Editing a minibinder against a Pseudarthrobacter Hpt domain

The starting design was a helical minibinder of 94 residues, set against an Hpt domain-containing protein from Pseudarthrobacter. Every structure and every effect on binding described here was computed, not measured.

Target sequence, possibly one domain of the protein: MMPGNYEKGPVLVNPAVLERLREELDDDYTIWPVFVRNFISLLPTRLEKLRLTLTTGDLRGTLDAARSIRISGQMLGAERLADLALNLERSLREDPAQADPARILPQLATHFLNPMRACALQTEFRLHQHLQHGRDAQLGISGKRIEGGA

Starting binder: MSLRSIFIRIYFYAELFANGAMDEEQREEALRFLRENTAPIYAEAYKEYSPKMDRDDRKWLVRNYIDFLRYMRRYNPDVVDDALEEFEEIERSL

The two are predicted to dock like this:
Amino acid sequence: MMPGNYEKGPVLVNPAVLERLREELDDDYTIWPVFVRNFISLLPTRLEKLRLTLTTGDLRGTLDAARSIRISGQMLGAERLADLALNLERSLREDPAQADPARILPQLATHFLNPMRACALQTEFRLHQHLQHGRDAQLGISGKRIEGGA
Amino acid sequence: MSLRSIFIRIYFYAELFANGAMDEEQREEALRFLRENTAPIYAEAYKEYSPKMDRDDRKWLVRNYIDFLRYMRRYNPDVVDDALEEFEEIERSL
């Protein structure tokens, strides 16, 4: 039994990837939230760089900004935002964008910027929920000694 | 600290620096990270995990990590100079 809406694209945030990141940062609740909050705080800057580079036809700058969003999104599990950035990267590598970035990149901006901004806001909200859930779990561990100390 | 954890942190500090200035708390955390191991260990973590990235992504990462290290050098040259030597050699081989 499969949810129909879920089949159409990447998940907004993949919780398994995000949990794996926590584990790979040695499950330190002080370090993991910093990395997640830094990702959230940099999204407006990354999106503004995309806007500026797309509207001015700066092919190299746009590729750099899109790559930044894709890789960081993939690492944290922000898979829908990362997929949008990947699709933009693919469009930038196609012949029209390479041959005439001053004309093509503003057209790409009209296609990609609003969906990426909307996705980034949804991603930000979802990641804040995960930060709150992690804080609640940390407070519970602090209050109860759930494992009795390992 | 595992090599994978080190690689993830290499990427995050490169990204953090590439996208804006670091505040004092972020710099203190970065210094702690840079002090935890000898410089060859960070290069080993990069070499172990970067092959999953394509070549352009690897160039971007190394360039920005070098820039991050140069920024951090003002705060602790002894820790950073060895790491810079390792990563500048990596950059030359890309």

The binder lay mainly on its first helix. Its I8, R9, Y11, F12 and L16 covered a largely hydrophobic surface that included target L21, L25, I31, F35, L42, I71 and M75. Binder R4 formed a salt bridge with target E24, and binder E15 with target R46. From the fourth helix, binder D57 paired with target R67 and R70, while binder W60 hydrogen-bonded to target D64. All edits were to the binder, and each variant was compared with the baseline, the best design up to that point.

Variant 1. F12V, A21R and M22L together were predicted to weaken binding. Binder F12 had reached target F35, M75 and L76, whereas the smaller valine touched only F35. The pose shifted, and binder R9 lost its packing on target L25 and F35. Neither loop position, 21 or 22, made steady contact before or after. The lost packing apparently went uncompensated in this combination.

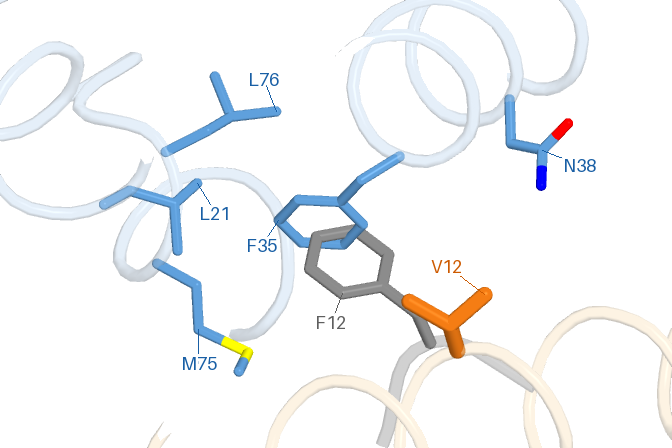
F12V, with the old side chain gray, the new one orange, and target residues including F35, M75 and L76 blue. These views use one predicted model apiece and draw its polar contacts as dashes; the description keeps to bonds found in a majority of the models.

Variant 2. S5A, E29D and D57N were expected to hurt. The complex could no longer be placed with confidence, so the new contacts were unknown. Alanine lacked the hydroxyl that binder S5 had offered to the backbone of target E24, and asparagine lacked the charge that had paired D57 with target R67 and R70. Either loss could have mattered, while binder E29 had only grazed target V34.

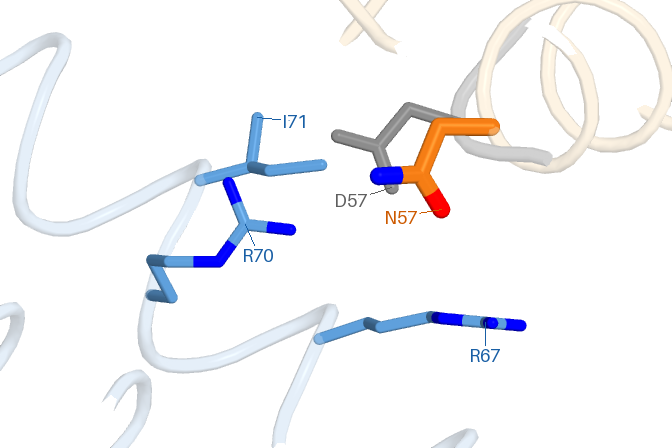
D57N beside target R67, R70 and I71.

Variant 3. The combination of S5V, I8L and L16Q was predicted to be severely damaging. No reliable pose emerged. Valine could not supply the serine's hydrogen bond, leucine changed the shape of the side chain lying on target L21, E24 and M75, and glutamine put a polar group where binder L16 had met target L42. Their separate effects could not be resolved.

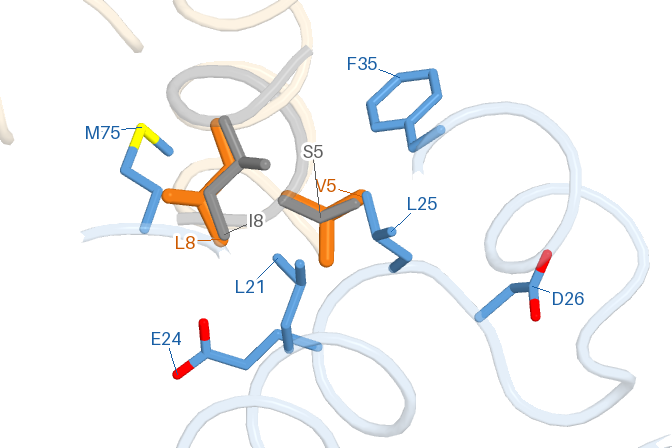
I8L and S5V near target L21, E24, L25 and M75.

Variant 4. R4E with R9Y was predicted to weaken binding. Binder E4 found a salt bridge with target R20 but gave up the one with target E24, now a nearby like charge. Binder Y9 kept the arginine's packing on target L25 and I31 but not on F35. Repulsion and reduced packing may have outweighed the new ion pair and an added hydrogen bond from binder S2 to target E24.

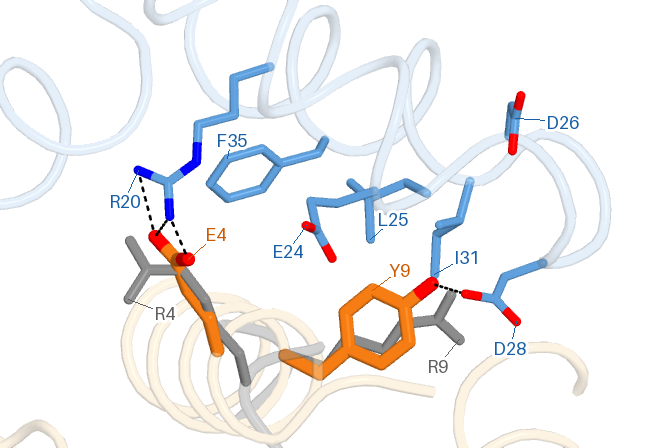
R9Y and R4E among target R20, E24, L25, I31 and F35.

Variant 5. R4K, L16H and D57N were expected to hurt. The model offered no trustworthy placement. Lysine retained the charge that had paired with target E24, but histidine was a more polar neighbor for target L42, and asparagine again removed the acid facing target R67 and R70. Sharing D57N with variant 2 made that edit a suspect, without isolating it.

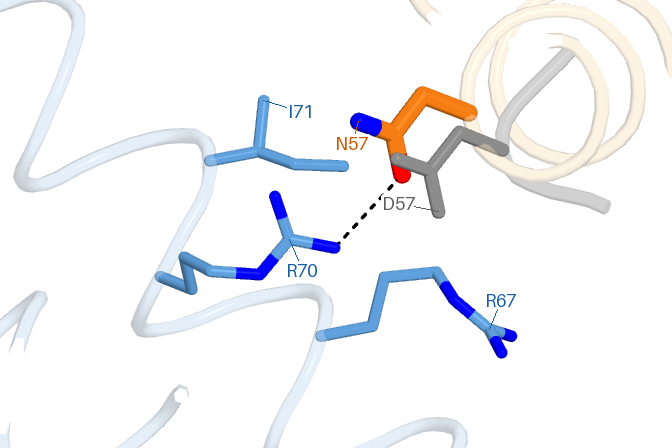
D57N with target R67, R70 and I71.

Variant 6. Y11L, D56I and D57V were predicted to weaken binding sharply. The pose became uncertain. Binder Y11 had lain against target I71, S72 and M75 and hydrogen-bonded to the S72 backbone, a double role that leucine could not fill. The other edits placed hydrophobic side chains near target R67, where the original acids seemed the better chemical match.

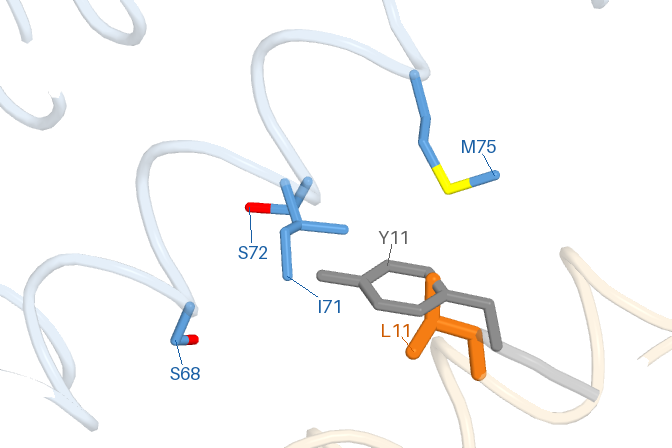
Y11L next to target S68, I71, S72 and M75.

Variant 7. I8A, R9H and D56E were expected to hurt badly. Here too the binder found no dependable position. Alanine removed most of the side chain that had covered target L21 and M75, and histidine lacked the arginine's long reach across target L25, I31 and F35. Thinner hydrophobic coverage was a plausible cause, since binder D56 had merely brushed target R67.

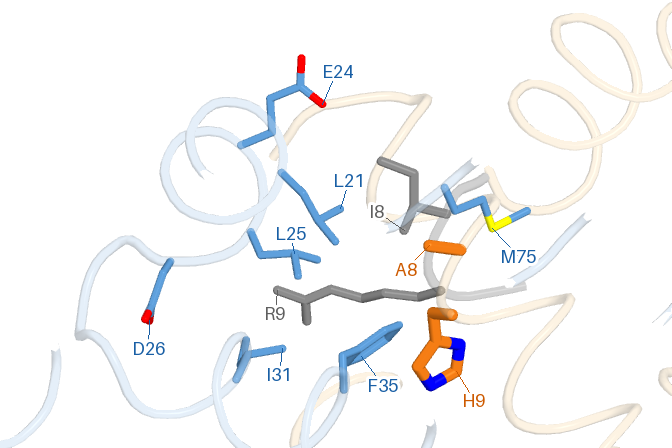
I8A and R9H facing target L21, L25, I31, F35 and M75.

Variant 8. Pairing E29N with D56E was predicted to be damaging. Binder position 29 lost its faint contact with target V34, and position 56 remained marginal to target R67. Elsewhere, binder E15 lost its hydrogen bond and packing with target S68. The contacts at the edited sites did little to explain the result.

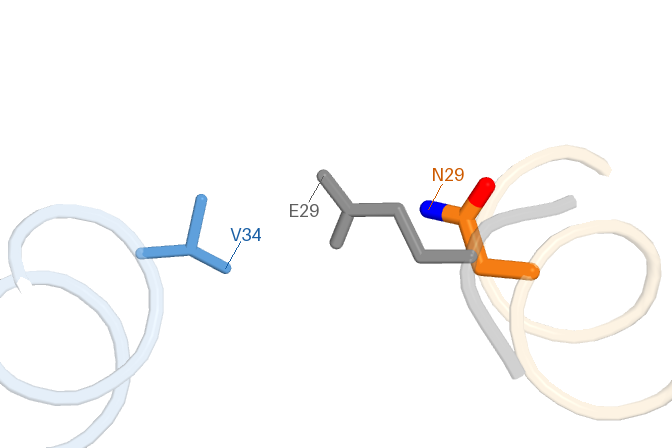
E29N near target V34.

Variant 9. R9K, F12V and E29N were predicted to strengthen binding greatly. The pose shifted. Binder K9 kept contact with target L25 and formed a salt bridge with target D27. Binder V12 now lay on target L25, I31 and F35, binder Y11 also reached F35, and binder N29 hydrogen-bonded to target T30. Some contacts went, including that of binder I8 with target L21. F12V and E29N had each appeared in a losing variant, so the gain probably depended on the lysine or on the combination and its new pose. All three edits entered the baseline.

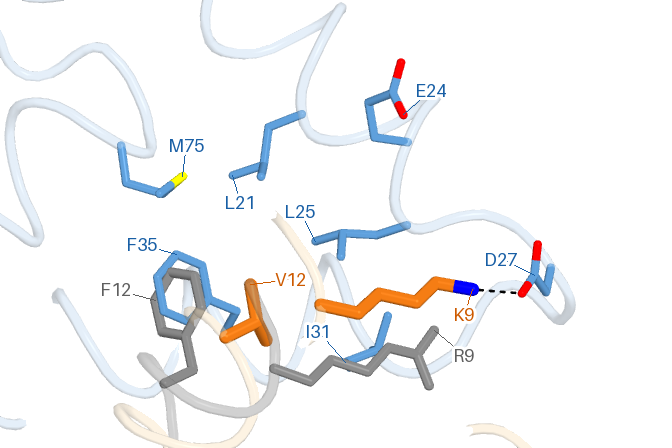
F12V and R9K with target L25, D27, I31 and F35.

Variant 10. I41A, D56E and R74K were predicted to be highly damaging. In the new baseline, binder D56 had formed a salt bridge with target R67, which the longer glutamate did not keep. Hydrogen bonds from binder Y11 to the target I71 backbone and from binder N19 to target R46 also disappeared, though others formed with target D28 and T30. Binder positions 41 and 74 made no steady target contact, so any effect of theirs was presumably indirect.

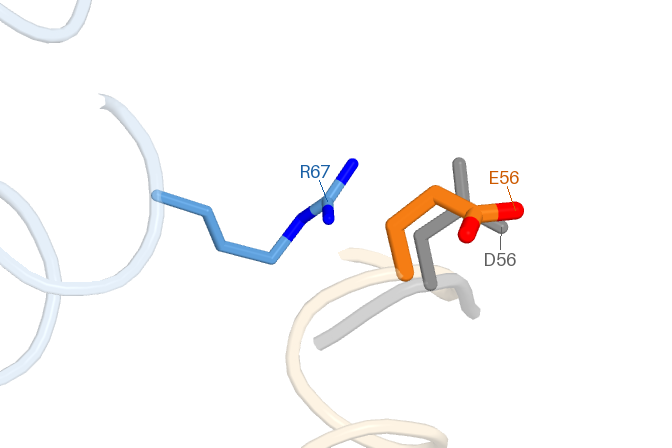
D56E beside target R67.

Variant 11. E15G, L16I and R32K were expected to hurt substantially. No convincing pose remained. Glycine removed the salt bridge from binder E15 to target R46 and may have loosened the first helix. Isoleucine introduced branching near the backbone where binder L16 had fitted against target I31, V34, F35 and N38. Binder R32 had scarcely reached target D28 and seemed a less likely cause.

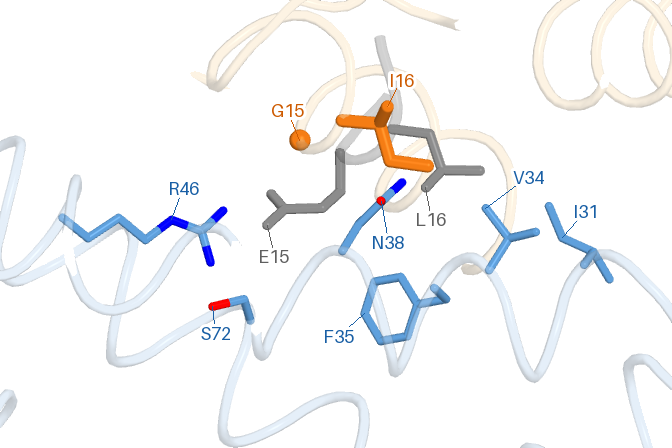
L16I and E15G near target I31, V34, F35, N38 and R46.

Variant 12. A21R, S50V and N64Q were predicted to be advantageous. Binder A21 had rested on target N38, while the longer arginine hydrogen-bonded to target S41 and lay along L42. In variant 1 it had found no steady partner, suggesting that its usefulness depended on the pose. Binder F7 gained packing on target M75, binder I8 regained target L21, and the hydrogen bond of binder Y11 moved to target S72. Binder positions 50 and 64 stayed off the interface, though indirect contributions remained possible. The three edits were carried forward.

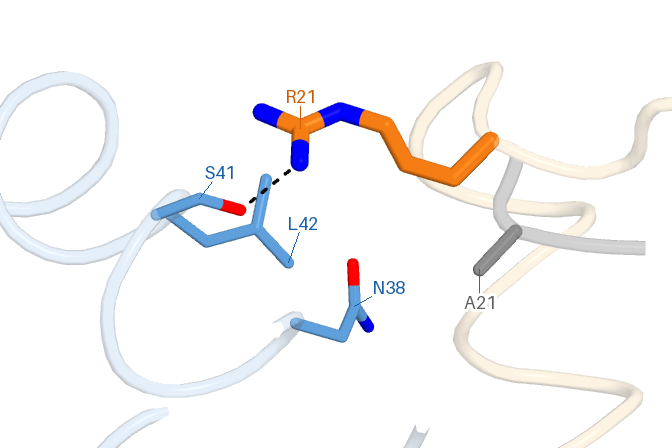
A21R with target N38, S41 and L42.

Variant 13. Y13M with D56E was expected to help. Methionine gave up the tyrosine's contact with target I31, and binder position 56 only skimmed target R67 before and after. The gains lay nearby on the binder: S2 and S5 hydrogen-bonded to target D27, and K9 paired with target D28, at the cost of some contacts with target E24, L25 and I31. Removing the ring may have let the first helix settle toward this acidic loop. Both edits joined the baseline.

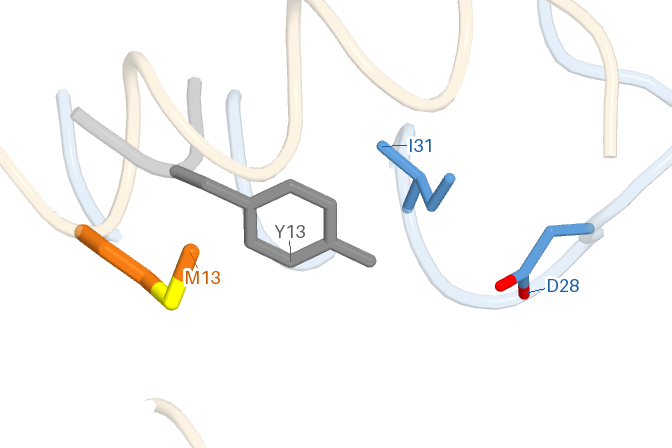
Y13M near target D28 and I31.

Variant 14. M13Y, N19D and I41A were predicted to weaken binding markedly. The restored tyrosine touched target I31 again, and the hydrogen bonds from binder S2 and S5 to target D27 vanished, consistent with the reading of variant 13. Binder D19 gained a salt bridge with target R46 but lost target T45, and binder E15 left target L42. As in variant 10, I41A may have disturbed the binder's own packing.

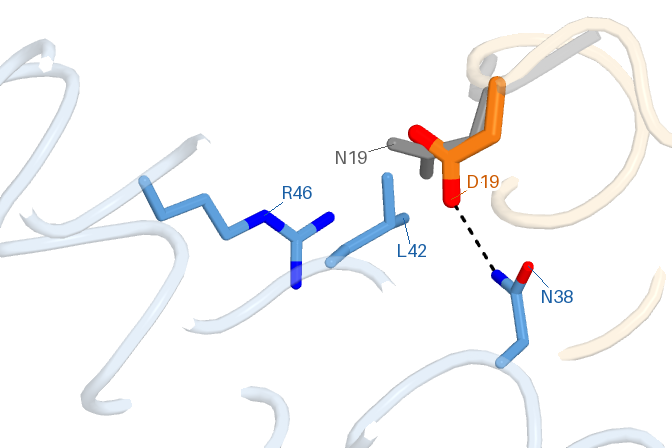
N19D near target N38, L42 and R46, with the old binder laid onto the new pose.

Variant 15. N19D with E24A was expected to hurt. Binder D19 kept its packing on target L42 and T45 and added a salt bridge with target R46, while binder position 24 made no steady contact either way. These contacts did not explain the decline. One possibility was that a second acid beside binder E15, already paired with target R46, cost more than it returned.

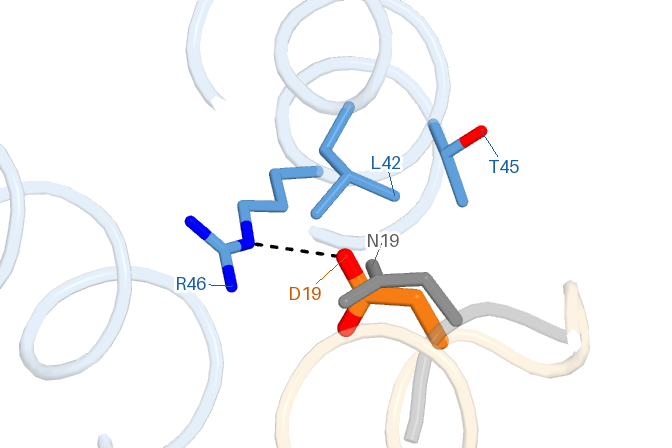
N19D beside target L42, T45 and R46.

Variant 16. R4N, E15Q and D57G were predicted to be damaging. Binder N4 still lay against target E24. Binder Q15 held only a hydrogen bond to target R46, losing the salt bridge and the contacts with target L42 and S72. Glycine removed the salt bridges from binder position 57 to target R67 and R70. Binder E56 and D54 picked up those arginines but apparently did not make up the loss.

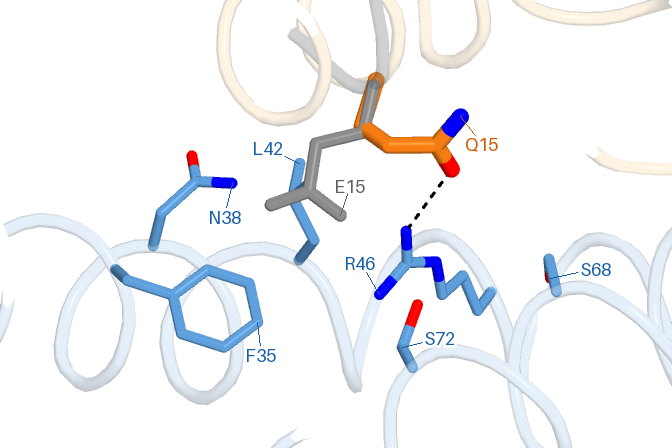
E15Q among target L42, R46, S68 and S72.

Variant 17. K9L, Y49M and E56Q were predicted to weaken binding considerably. Binder L9 lay on target L25 and I31 but could not keep the lysine's salt bridge with target D28, and binder S2 and S5 lost target D27. Binder Q56 gained a hydrogen bond to target R67, and binder position 49 stayed clear of the target. Hydrophobic contact seemed a poor exchange for the polar hold on the acidic loop.

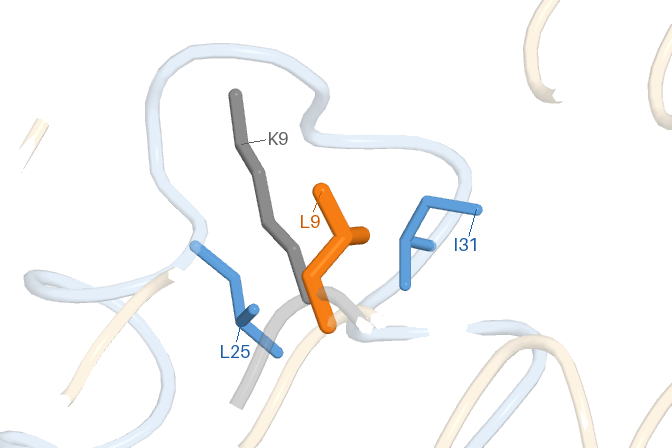
K9L near target L25 and I31, with the old binder laid onto the new pose.

The best design overall was variant 13, carrying R9K, F12V, Y13M, A21R, E29N, S50V, D56E and N64Q. It was predicted to bind far better than the start, with a confidently modelled interface.

Final binder: MSLRSIFIKIYVMAELFANGRMDEEQRENALRFLRENTAPIYAEAYKEYVPKMDREDRKWLVRQYIDFLRYMRRYNPDVVDDALEEFEEIERSL

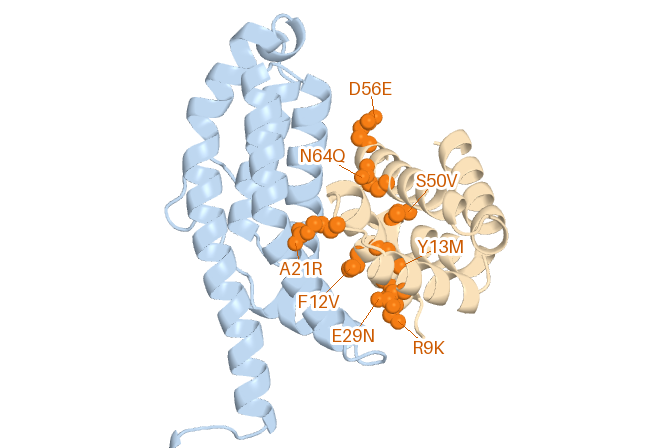
The whole final complex, with the target pale blue, the binder pale orange and the side chains that differ from the start as orange spheres.

Against this target, the predictions favored a helix with a hydrophobic face and polar anchors. Binder F7, I8, Y11 and V12 covered target L21, L25, I31, F35, I71 and M75, with the tyrosine also hydrogen-bonding to target S72. The small valine at binder position 12 was favored only in combination. At one end of the helix, the target's acidic D27 and D28 suited hydrogen-bond donors at binder positions 2 and 5 and a lysine at 9. At the other, binder E15 paired with target R46, while neutral N19 and long R21 lay on target L42. On the fourth helix, binder D57 met target R67 and R70, and the never-edited W60 lay against target R67, S68 and I71.

The predictions disfavored removing the charge at binder positions 9, 15 or 57, placing an acid at 4 or 19, replacing I8, Y11 or L16, shrinking I41, and restoring tyrosine at 13. Since edits always came in groups, these were patterns rather than single-residue effects. An added salt bridge did not by itself ensure stronger predicted binding.